Target, a DUF3718 domain-containing protein: MKYLSPLLLITCLAAASAQAAEPTAPGDCITLSADQQLVRNRADRDVLLRNGAQHYLVRFERSCSSAAMSPKLAFVTPGREGQLCGAGASNLRTNAQSCAIRAVDPITAEEFTRKARARQ

Starting antibody Fv, numbered sequentially along each chain: VH: QVQLVQSGAEVKKPGASVKVSCKGSGYTFTKTFMHWVRQAPGQRLEWIGEIFPHNGKARYNQKFKGRVTLTVDISASTAYMELSSLRSEDTAVYYCARRDRYFTLDIWGQGTLVTVSS VL: DVVMTQSPLSLPVTPGEPASISCRSSQSLLDLDGDNLLNWYLQKPGQSPQLLIYGASNRASGVPDRFSGSGSGTDFTLKISRVEAEDVGVYYCMQSGELPHTFGQGTKVEIK

Predicted starting complex, target first:
């Protein structure tokens, strides 16, 4: 059977800005890549992200159920352009919500594939 | 035939450091996380941290952050846990365990007793 | 940290009789995919822990069918339909949904 049909490539445009330098990001930040895949089927408290060769479970602080069906999604990375961080420092913006990211948890390729299939 | 084999027991004095090794065999070492868990005498199991050998990145139980370091040697299929500034309450059996695709610690090493005494 | 609470902490059992162990978590372990991130381990005397049940209810490879797990969310149960001499040891539940991962206090099962 074929893979997930509703896969989207997300190109993140971080909000630029930068009056004062931000502190060093927490140790769980990742640098977003143009080579990425977001699995958002049945999204609620998390989404799956492949970012280059690395795989992640992106966990929200609260429900982000609009991510499943939103026409547009964008990671918002204030203060550290293109650096996706947990602890509420980054967000996933949907048409309906701005979903604070609690954690960007690394997972294996096999874990990603299993969860992606479960979400079909 | 998945196996995790740990280094032998250690006796240390307070203030010293210990480094425990865990050699994996029978699976692709770089495709799974390695976890570390300890058990002090008569106490429950306590999670220490995890490392992903593919990229060498580790995350720690905050209780141990600053005293524990997890590393890997991919060419030897071996994970290491180093605990510094040892105290008597660090006396415990230290286990490595791999994580399977179901986020479960399915295979455990035999354990390494670390005794900290004056 | 997620608090895991087991009961009873000591469980003497007559061979051939059933045993039941309860585990409660301080928050739901049910993930987005409908999986409960709750595992059961047996630590036999002098041995490392061995996986019995993952995902609250799935037996690990090689585990006899007299072991079963049930429950969802915050309340979980491990049952042994007929205890055998080889089943003695300490049983632990563990949550794998949050860091740090946390274990219950353990339930010591022994033959009486």
């Amino acid at each position: 059977m074929k893979y997930l049909s509703p896969l989207l490539l997300i190109t993140c445009l971080a909000a630029a800005s930068a009056q004062a330098a931000e502190p060093t990001a927490p140790g769980d930040c990742i640098t977003l890549s143009a080579d990425q895949q977001l699995v958002r089927n049945r999204a609620d408290r998390d989404v799956l992200l492949r970012n280059g060769a690395q795989h992640y479970l992106v966990r929200f602080e609260r429900s982000c159920s609009s991510a499943a069906m939103s026409p547009k999604l964008a990671f918002v990375t204030p203060g550290r352009e293109g650096q996706l961080c947990g602890a509420g420092a980054s967000n996933l913006r949907t048409n309906a919500q701005s979903c604070a990211i609690r954690a960007v948890d690394p997972i294996t390729a096999e874990e990603f594939t299993r969860k992606a299939r479960a979400r079909q | 035939q998945v196996q995790l084999v740990q280094s032998g027991a250690e006796v240390k004095k307070p203030g010293a450091s210990v480094k425990v090794s865990c050699k994996g065999s029978g699976y692709t070492f770089t495709k799974t996380f390695m976890h570390w868990v300890r058990q002090a005498p008569g106490q429950r199991l306590e999670w220490i941290g995890e490392i992903f050998p593919h990229n060498g990145k580790a995350r720690y139980n905050q209780k141990f952050k600053g005293r524990v370091t997890l590393t890997v040697d991919i060419s030897a299929s071996t994970a290491y846990m180093e605990l510094s500034s040892l105290r008597s309450e660090d006396t415990a059996v230290y286990y490595c365990a791999r994580r399977d695709r179901y986020f479960t610690l399915d295979i455990w090493g035999q354990g390494t007793l670390v005794t900290v005494s004056s | 940290d997620v608090v895991m609470t087991q009961s009873p902490l000591s469980l003497p059992v007559t061979p051939g009789e059933p045993a039941s162990i309860s585990c409660r978590s301080s928050q739901s372990l049910l993930d987005l995919d409908g999986d409960n991130l709750l595992n059961w381990y047996l630590q036999k005397p002098g041995q490392s822990p061995q996986l019995l049940i993952y995902g609250a209810s799935n037996r690990a490879s090689g585990v006899p069918d007299r072991f079963s797990g049930s429950g969802s969310g915050t309340d979980f149960t491990l049952k042994i339909s007929r205890v055998e001499a080889e089943d003695v040891g300490v049983y632990y539940c563990m949550q794998s949904g949050e860091l740090p991962h946390t274990f219950g206090q353990g339930t010591k099962v022994e033959i009486k």

None of these binders has been made or assayed; all structures and binding effects are predictions.

## Variant 1: heavy-chain F33D

With heavy-chain F33D, predicted binding is sharply reduced. Phe33 in CDR-H1 rests against target Pro106, Ile107 and Thr108, whereas the mutant cannot be placed reliably. A short, charged side chain probably suits this largely nonpolar patch poorly. The starting design remains the baseline, which changes only when a variant improves on it.

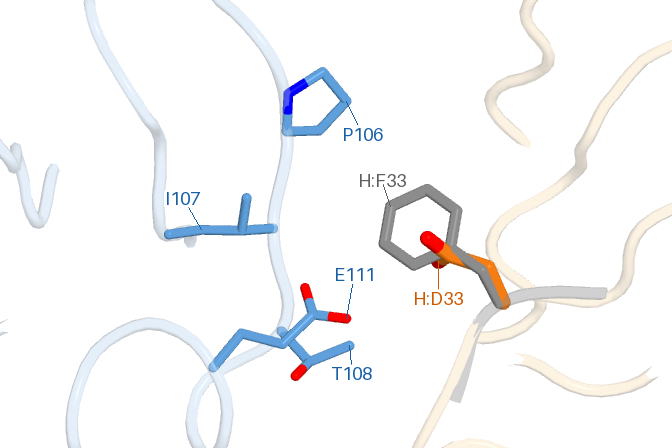
Heavy-chain F33D on the earlier pose, with the old side chain gray, the new one orange, and target Pro106, Ile107 and Thr108 blue. Here and below, any dashes link polar atoms that lie close in one sampled model; a bond that most other predictions lack is treated as absent in the text.

## Variant 2: heavy-chain R101G

The heavy-chain R101G variant is predicted to bind more tightly. Arg101 in CDR-H3 forms a salt bridge with target Glu110. Glycine gives this up but keeps the backbone hydrogen bond to target Arg114, and the pose shifts. A small, flexible residue may let the loop settle in a way that outweighs the lost charge pair. R101G joins the baseline.

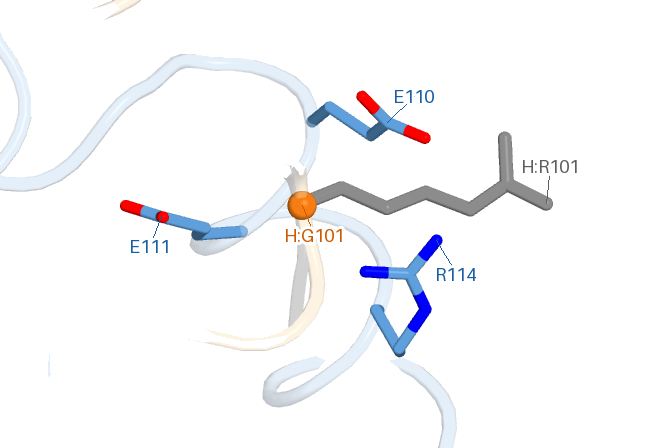
Heavy-chain R101G near target Glu110 and Arg114, with the old binder laid onto the new pose.

## Variant 3: light-chain D31F/L32Q

Light-chain D31F/L32Q, in CDR-L1, improves the modelled interface. Position 31 trades a salt bridge with target Lys115 for packing against target Arg59. Leu32 only grazes the target, but Gln32 hydrogen-bonds to the backbone of target Arg42, Asp44, Arg45 and Asp46, a job suited to its amide. The pose shifts, and light-chain Asp35 takes over the bridge to Lys115. Both mutations are carried forward, though their separate contributions are unknown.

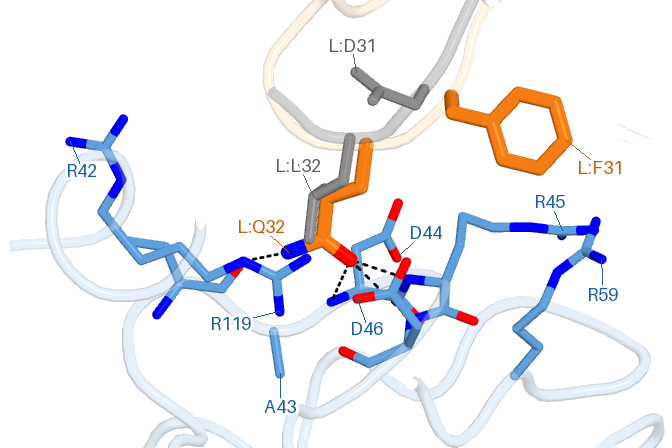
Light-chain D31F/L32Q with target Arg42 through Asp46 and Arg59.

## Variant 4: heavy-chain R99T/G101Y

Heavy-chain R99T/G101Y sends computed binding far down. In the baseline's CDR-H3, Arg99 bonds to the backbone of target Pro106 and pairs with target Glu111, while Gly101 bonds to target Arg114. The variant has no dependable pose. Threonine may be too short, tyrosine too bulky, or both.

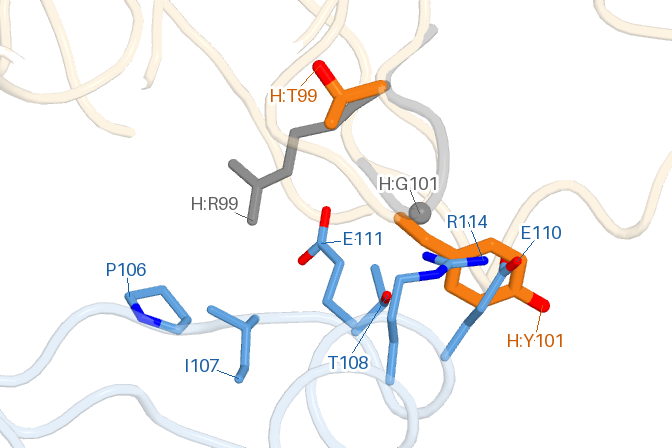
Heavy-chain R99T/G101Y on the earlier pose, near target Pro106, Glu111 and Arg114.

## Variant 5: heavy-chain R59I, light-chain D33E

When heavy-chain R59I is combined with light-chain D33E, predicted binding is much weaker. Arg59 in CDR-H2 bridges to target Asp105 and lies against target Pro106, and light-chain Asp33 pairs with target Arg119. The new arrangement is too uncertain to assign contacts. Isoleucine removes a charge while glutamate preserves one, so R59I is the likelier cause, though it is not isolated.

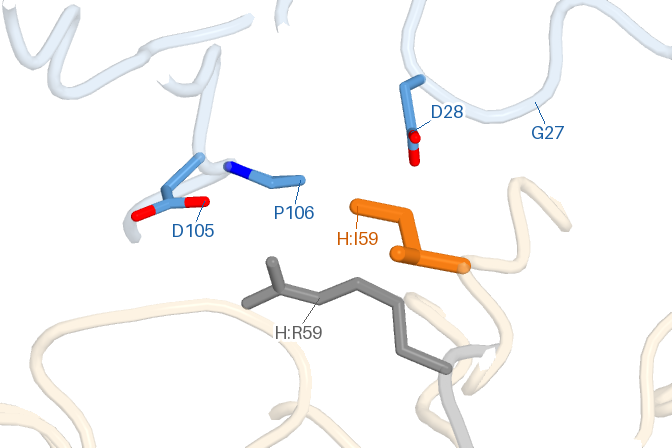
Heavy-chain R59I beside target Asp28, Asp105 and Pro106.

## Variant 6: heavy-chain R59K, light-chain E98Y

Heavy-chain R59K with light-chain E98Y reduces predicted binding. Lys59 still touches target Pro106 but, despite its charge, misses the salt bridge to target Asp105. In CDR-L3, Tyr98 lies against target Arg59 and Arg102, where Glu98 forms salt bridges. Packing seems a poor substitute for these charge pairs.

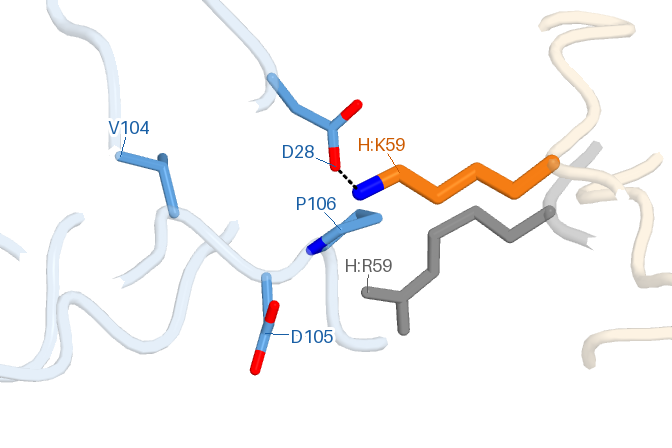
Heavy-chain R59K beside target Asp105 and Pro106.

## Variant 7: heavy-chain R99N

With heavy-chain R99N alone, the modelled interface deteriorates severely. No reliable pose replaces the one in which Arg99 engages target Pro106 and Glu111. Asparagine can donate hydrogen bonds, but it is uncharged and probably cannot reach as far as this site requires.

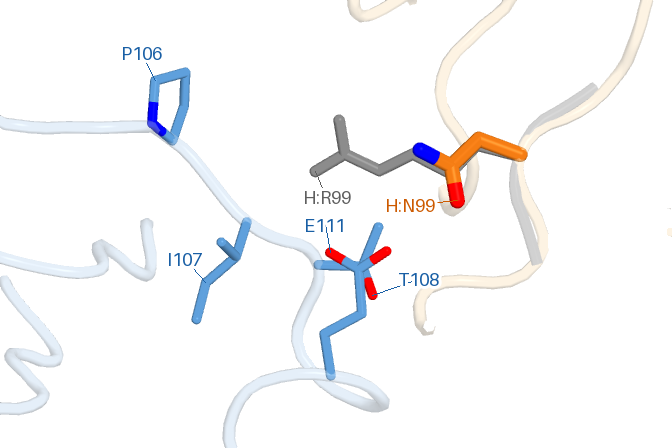
Heavy-chain R99N on the earlier pose, near target Pro106 and Glu111.

## Variant 8: light-chain F31Y/D33Q

Light-chain F31Y/D33Q leaves predicted binding essentially unchanged. Tyr31 meets target Arg59 as phenylalanine does, while Gln33 loses the salt bridge to target Arg119. Light-chain Gln32 gains a hydrogen bond to target Asp46 and drops its bond to the target Arg42 backbone. The Arg119 bridge thus looks dispensable, at least in this combination. Neither mutation is kept.

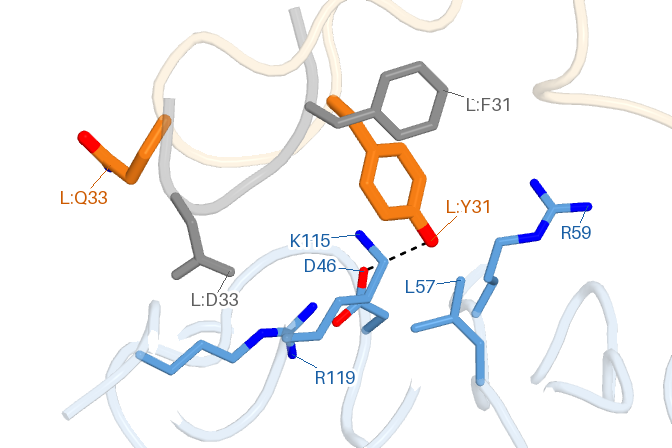
Light-chain F31Y/D33Q with target Asp46, Arg59 and Arg119.

## Variant 9: heavy-chain R99I

The heavy-chain R99I variant is predicted to bind far more weakly. Its placement on the target is uncertain. A branched hydrocarbon side chain can reproduce neither arginine's hydrogen bond to target Pro106 nor its salt bridge with target Glu111, which probably accounts for the loss.

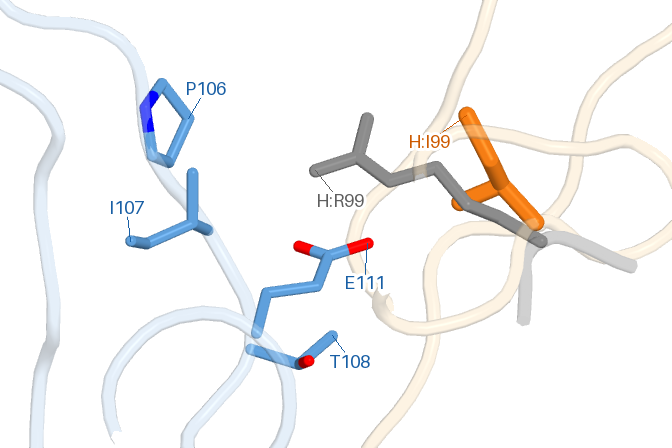
Heavy-chain R99I on the earlier pose, near target Pro106 and Glu111.

## Variant 10: heavy-chain T32Q/F103K

With heavy-chain T32Q/F103K, computed binding goes up. Phe103 in CDR-H3 contacts target Ile107, Glu111 and Lys115. Lys103 concentrates on Glu111, forming a salt bridge as heavy-chain Arg99 loses its own to that residue. Position 32 in CDR-H1 only brushes target Thr108 before and after, so lysine is the more plausible contributor, although the two are not separated. Both mutations enter the baseline.

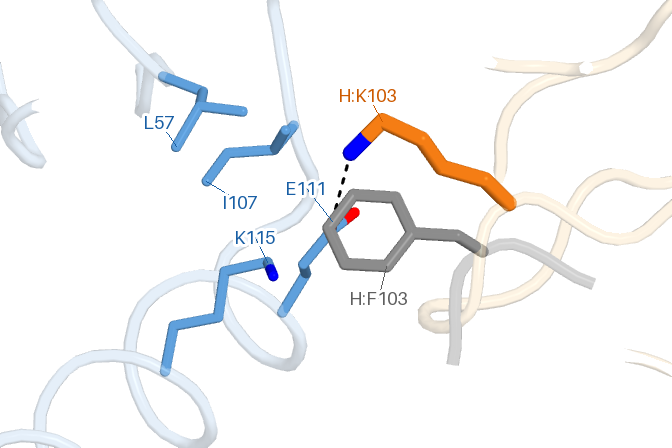
Heavy-chain F103K among target Ile107, Glu111 and Lys115.

## Variant 11: heavy-chain G101P

Heavy-chain G101P makes predicted binding much weaker. Gly101 bonds through its backbone to target Arg114, while the proline variant finds no convincing fit. Proline restricts the backbone and lacks an amide hydrogen, so it may prevent the loop shape that glycine allows.

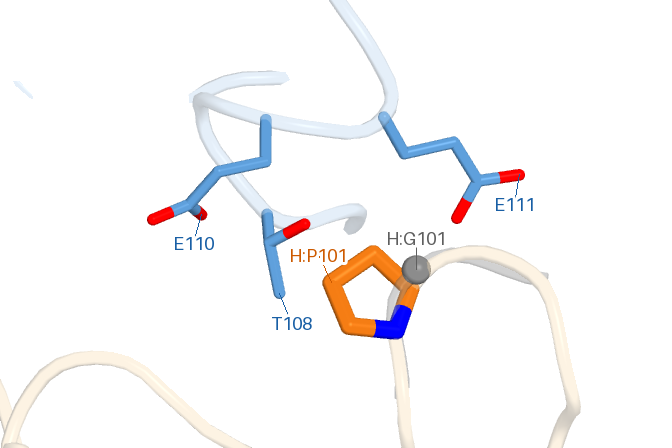
Heavy-chain G101P on the earlier pose, near target Thr108, Glu110 and Glu111.

## Variant 12: heavy-chain R99S, light-chain L30D

Heavy-chain R99S together with light-chain L30D greatly reduces predicted binding. The mutant complex is poorly defined. Leu30 has no lasting target contact, whereas Arg99 still bonds to the backbone of target Pro106. Arginine therefore seems important even without its salt bridge, although an effect of the new charge in CDR-L1 cannot be excluded.

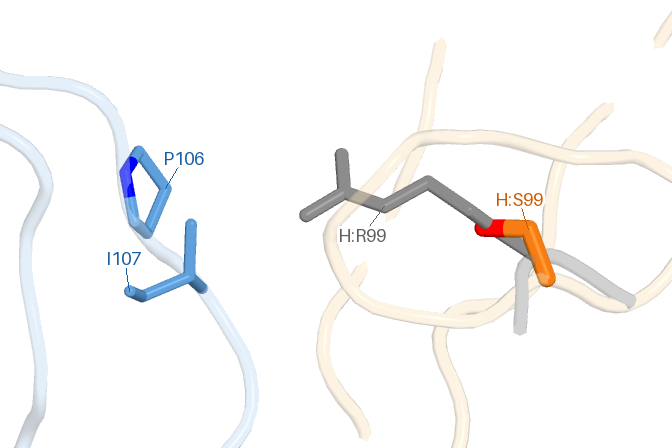
Heavy-chain R99S on the earlier pose, near target Pro106 and Ile107.

## Variant 13: light-chain Q32I/E98S

With light-chain Q32I/E98S, the modelled interface deteriorates drastically. No trustworthy pose emerges. Isoleucine lacks the amide that Gln32 offers to the target backbone around Asp44, and serine lacks the charge that Glu98 offers to target Arg59 and Arg102. Either loss could be responsible.

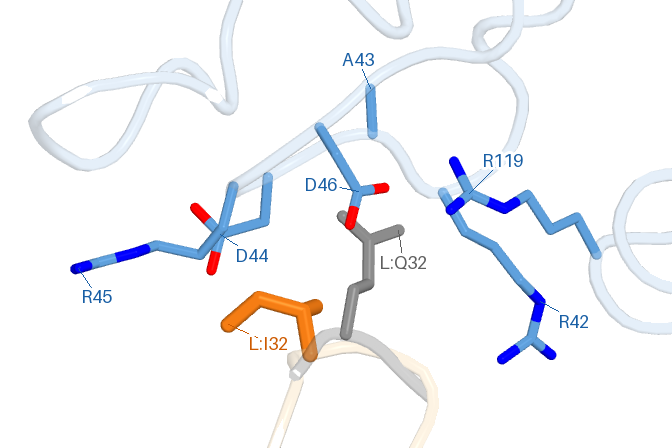
Light-chain Q32I beside target Arg42 through Asp46.

## Variant 14: heavy-chain R59Y

Heavy-chain R59Y drives computed binding steeply down. Tyrosine preserves the contact with target Pro106 but loses the salt bridge to target Asp105. This single mutation suggests that the bridge is what makes arginine valuable here, in keeping with the isoleucine and lysine variants.

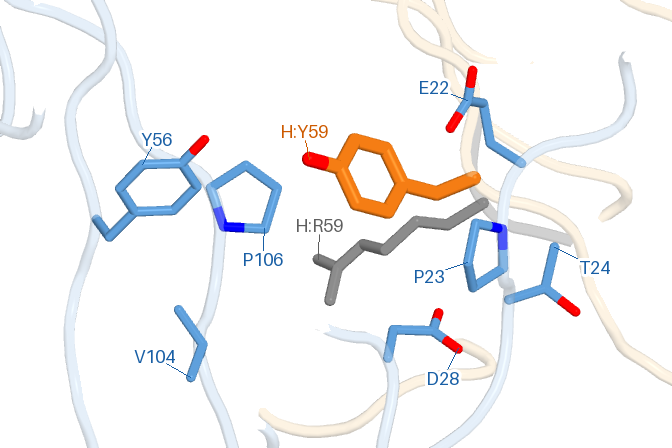
Heavy-chain R59Y with target Asp28, Val104 and Pro106.

## Variant 15: heavy-chain K103G, light-chain E98H

For heavy-chain K103G plus light-chain E98H, predicted binding is far weaker. Gly103 hardly reaches target Glu111, and His98 only skims target Arg59, so the salt bridges at both positions disappear. Heavy-chain Asn55 also loses its packing against target Gln54. Heavy-chain Arg99 regains its bridge to Glu111, apparently without making up the difference.

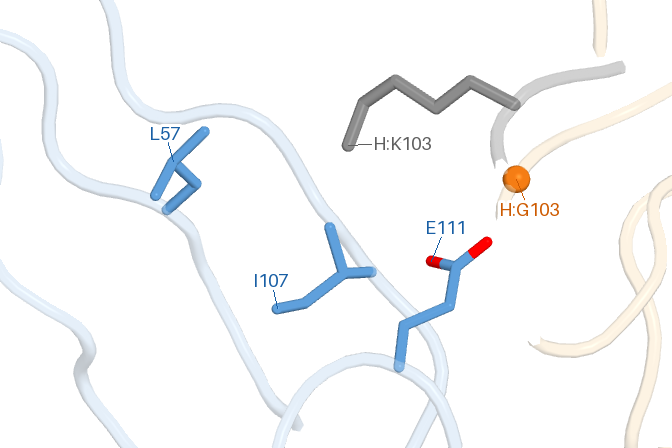
Heavy-chain K103G near target Leu57, Ile107 and Glu111.

## Variant 16: heavy-chain G101W, light-chain L30Q

The variant carrying heavy-chain G101W and light-chain L30Q is predicted to bind more weakly. Trp101 lies against target Glu111 and Arg114 but lacks glycine's backbone hydrogen bond, and Gln30 scarcely meets target Arg45. Heavy-chain Tyr102 loses its contact with Arg114, and the Glu111 salt bridge passes from heavy-chain Lys103 to Arg99. The large ring may unsettle CDR-H3, outweighing a new contact between heavy-chain Phe52 and target Thr108. The baseline stands.

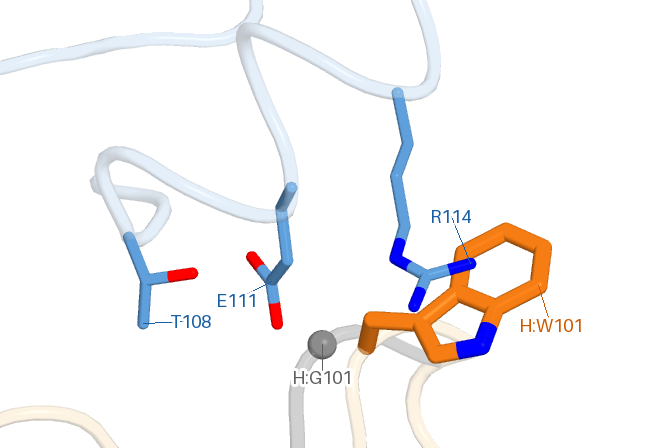
Heavy-chain G101W beside target Thr108, Glu111 and Arg114.

## The resulting design

Variant 10 is the best overall, with much stronger predicted binding than the start and a confidently modelled interface. It carries heavy-chain T32Q/R101G/F103K and light-chain D31F/L32Q.

Final sequence: VH: QVQLVQSGAEVKKPGASVKVSCKGSGYTFTKQFMHWVRQAPGQRLEWIGEIFPHNGKARYNQKFKGRVTLTVDISASTAYMELSSLRSEDTAVYYCARRDGYKTLDIWGQGTLVTVSS VL: DVVMTQSPLSLPVTPGEPASISCRSSQSLLFQDGDNLLNWYLQKPGQSPQLLIYGASNRASGVPDRFSGSGSGTDFTLKISRVEAEDVGVYYCMQSGELPHTFGQGTKVEIK

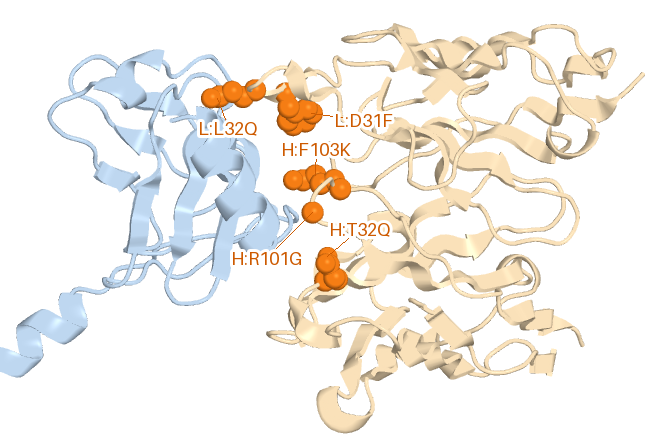
The final complex, with the target pale blue, the binder pale orange, and side chains that differ from the start as orange spheres.

## What this target wants

On the heavy chain, the predictions favor aromatic Phe33 against target Pro106 through Thr108, Arg59 paired with target Asp105, and Arg99 reaching the target Pro106 backbone. They also favor flexible Gly101 and, probably, Lys103 opposite target Glu111. Heavy-chain His54 and Asn55 contact target Gln54, and heavy-chain Tyr102 contacts target Arg114, but no variant tests these positions.

On the light chain, the favored pattern is an aromatic ring at 31 against target Arg59, Gln32 bonding to the target backbone around Asp44, and acidic Glu98 pairing with target Arg59 and Arg102. All of this evidence comes from paired mutations. Light-chain Asp35 and Asp33 pair with target Lys115 and Arg119 respectively, though Asp33 appears replaceable.

The predictions argue against an acid at heavy-chain 33, replacing heavy-chain Arg59 or Arg99, proline or bulk at heavy-chain 101, and removing the charge at light-chain 98.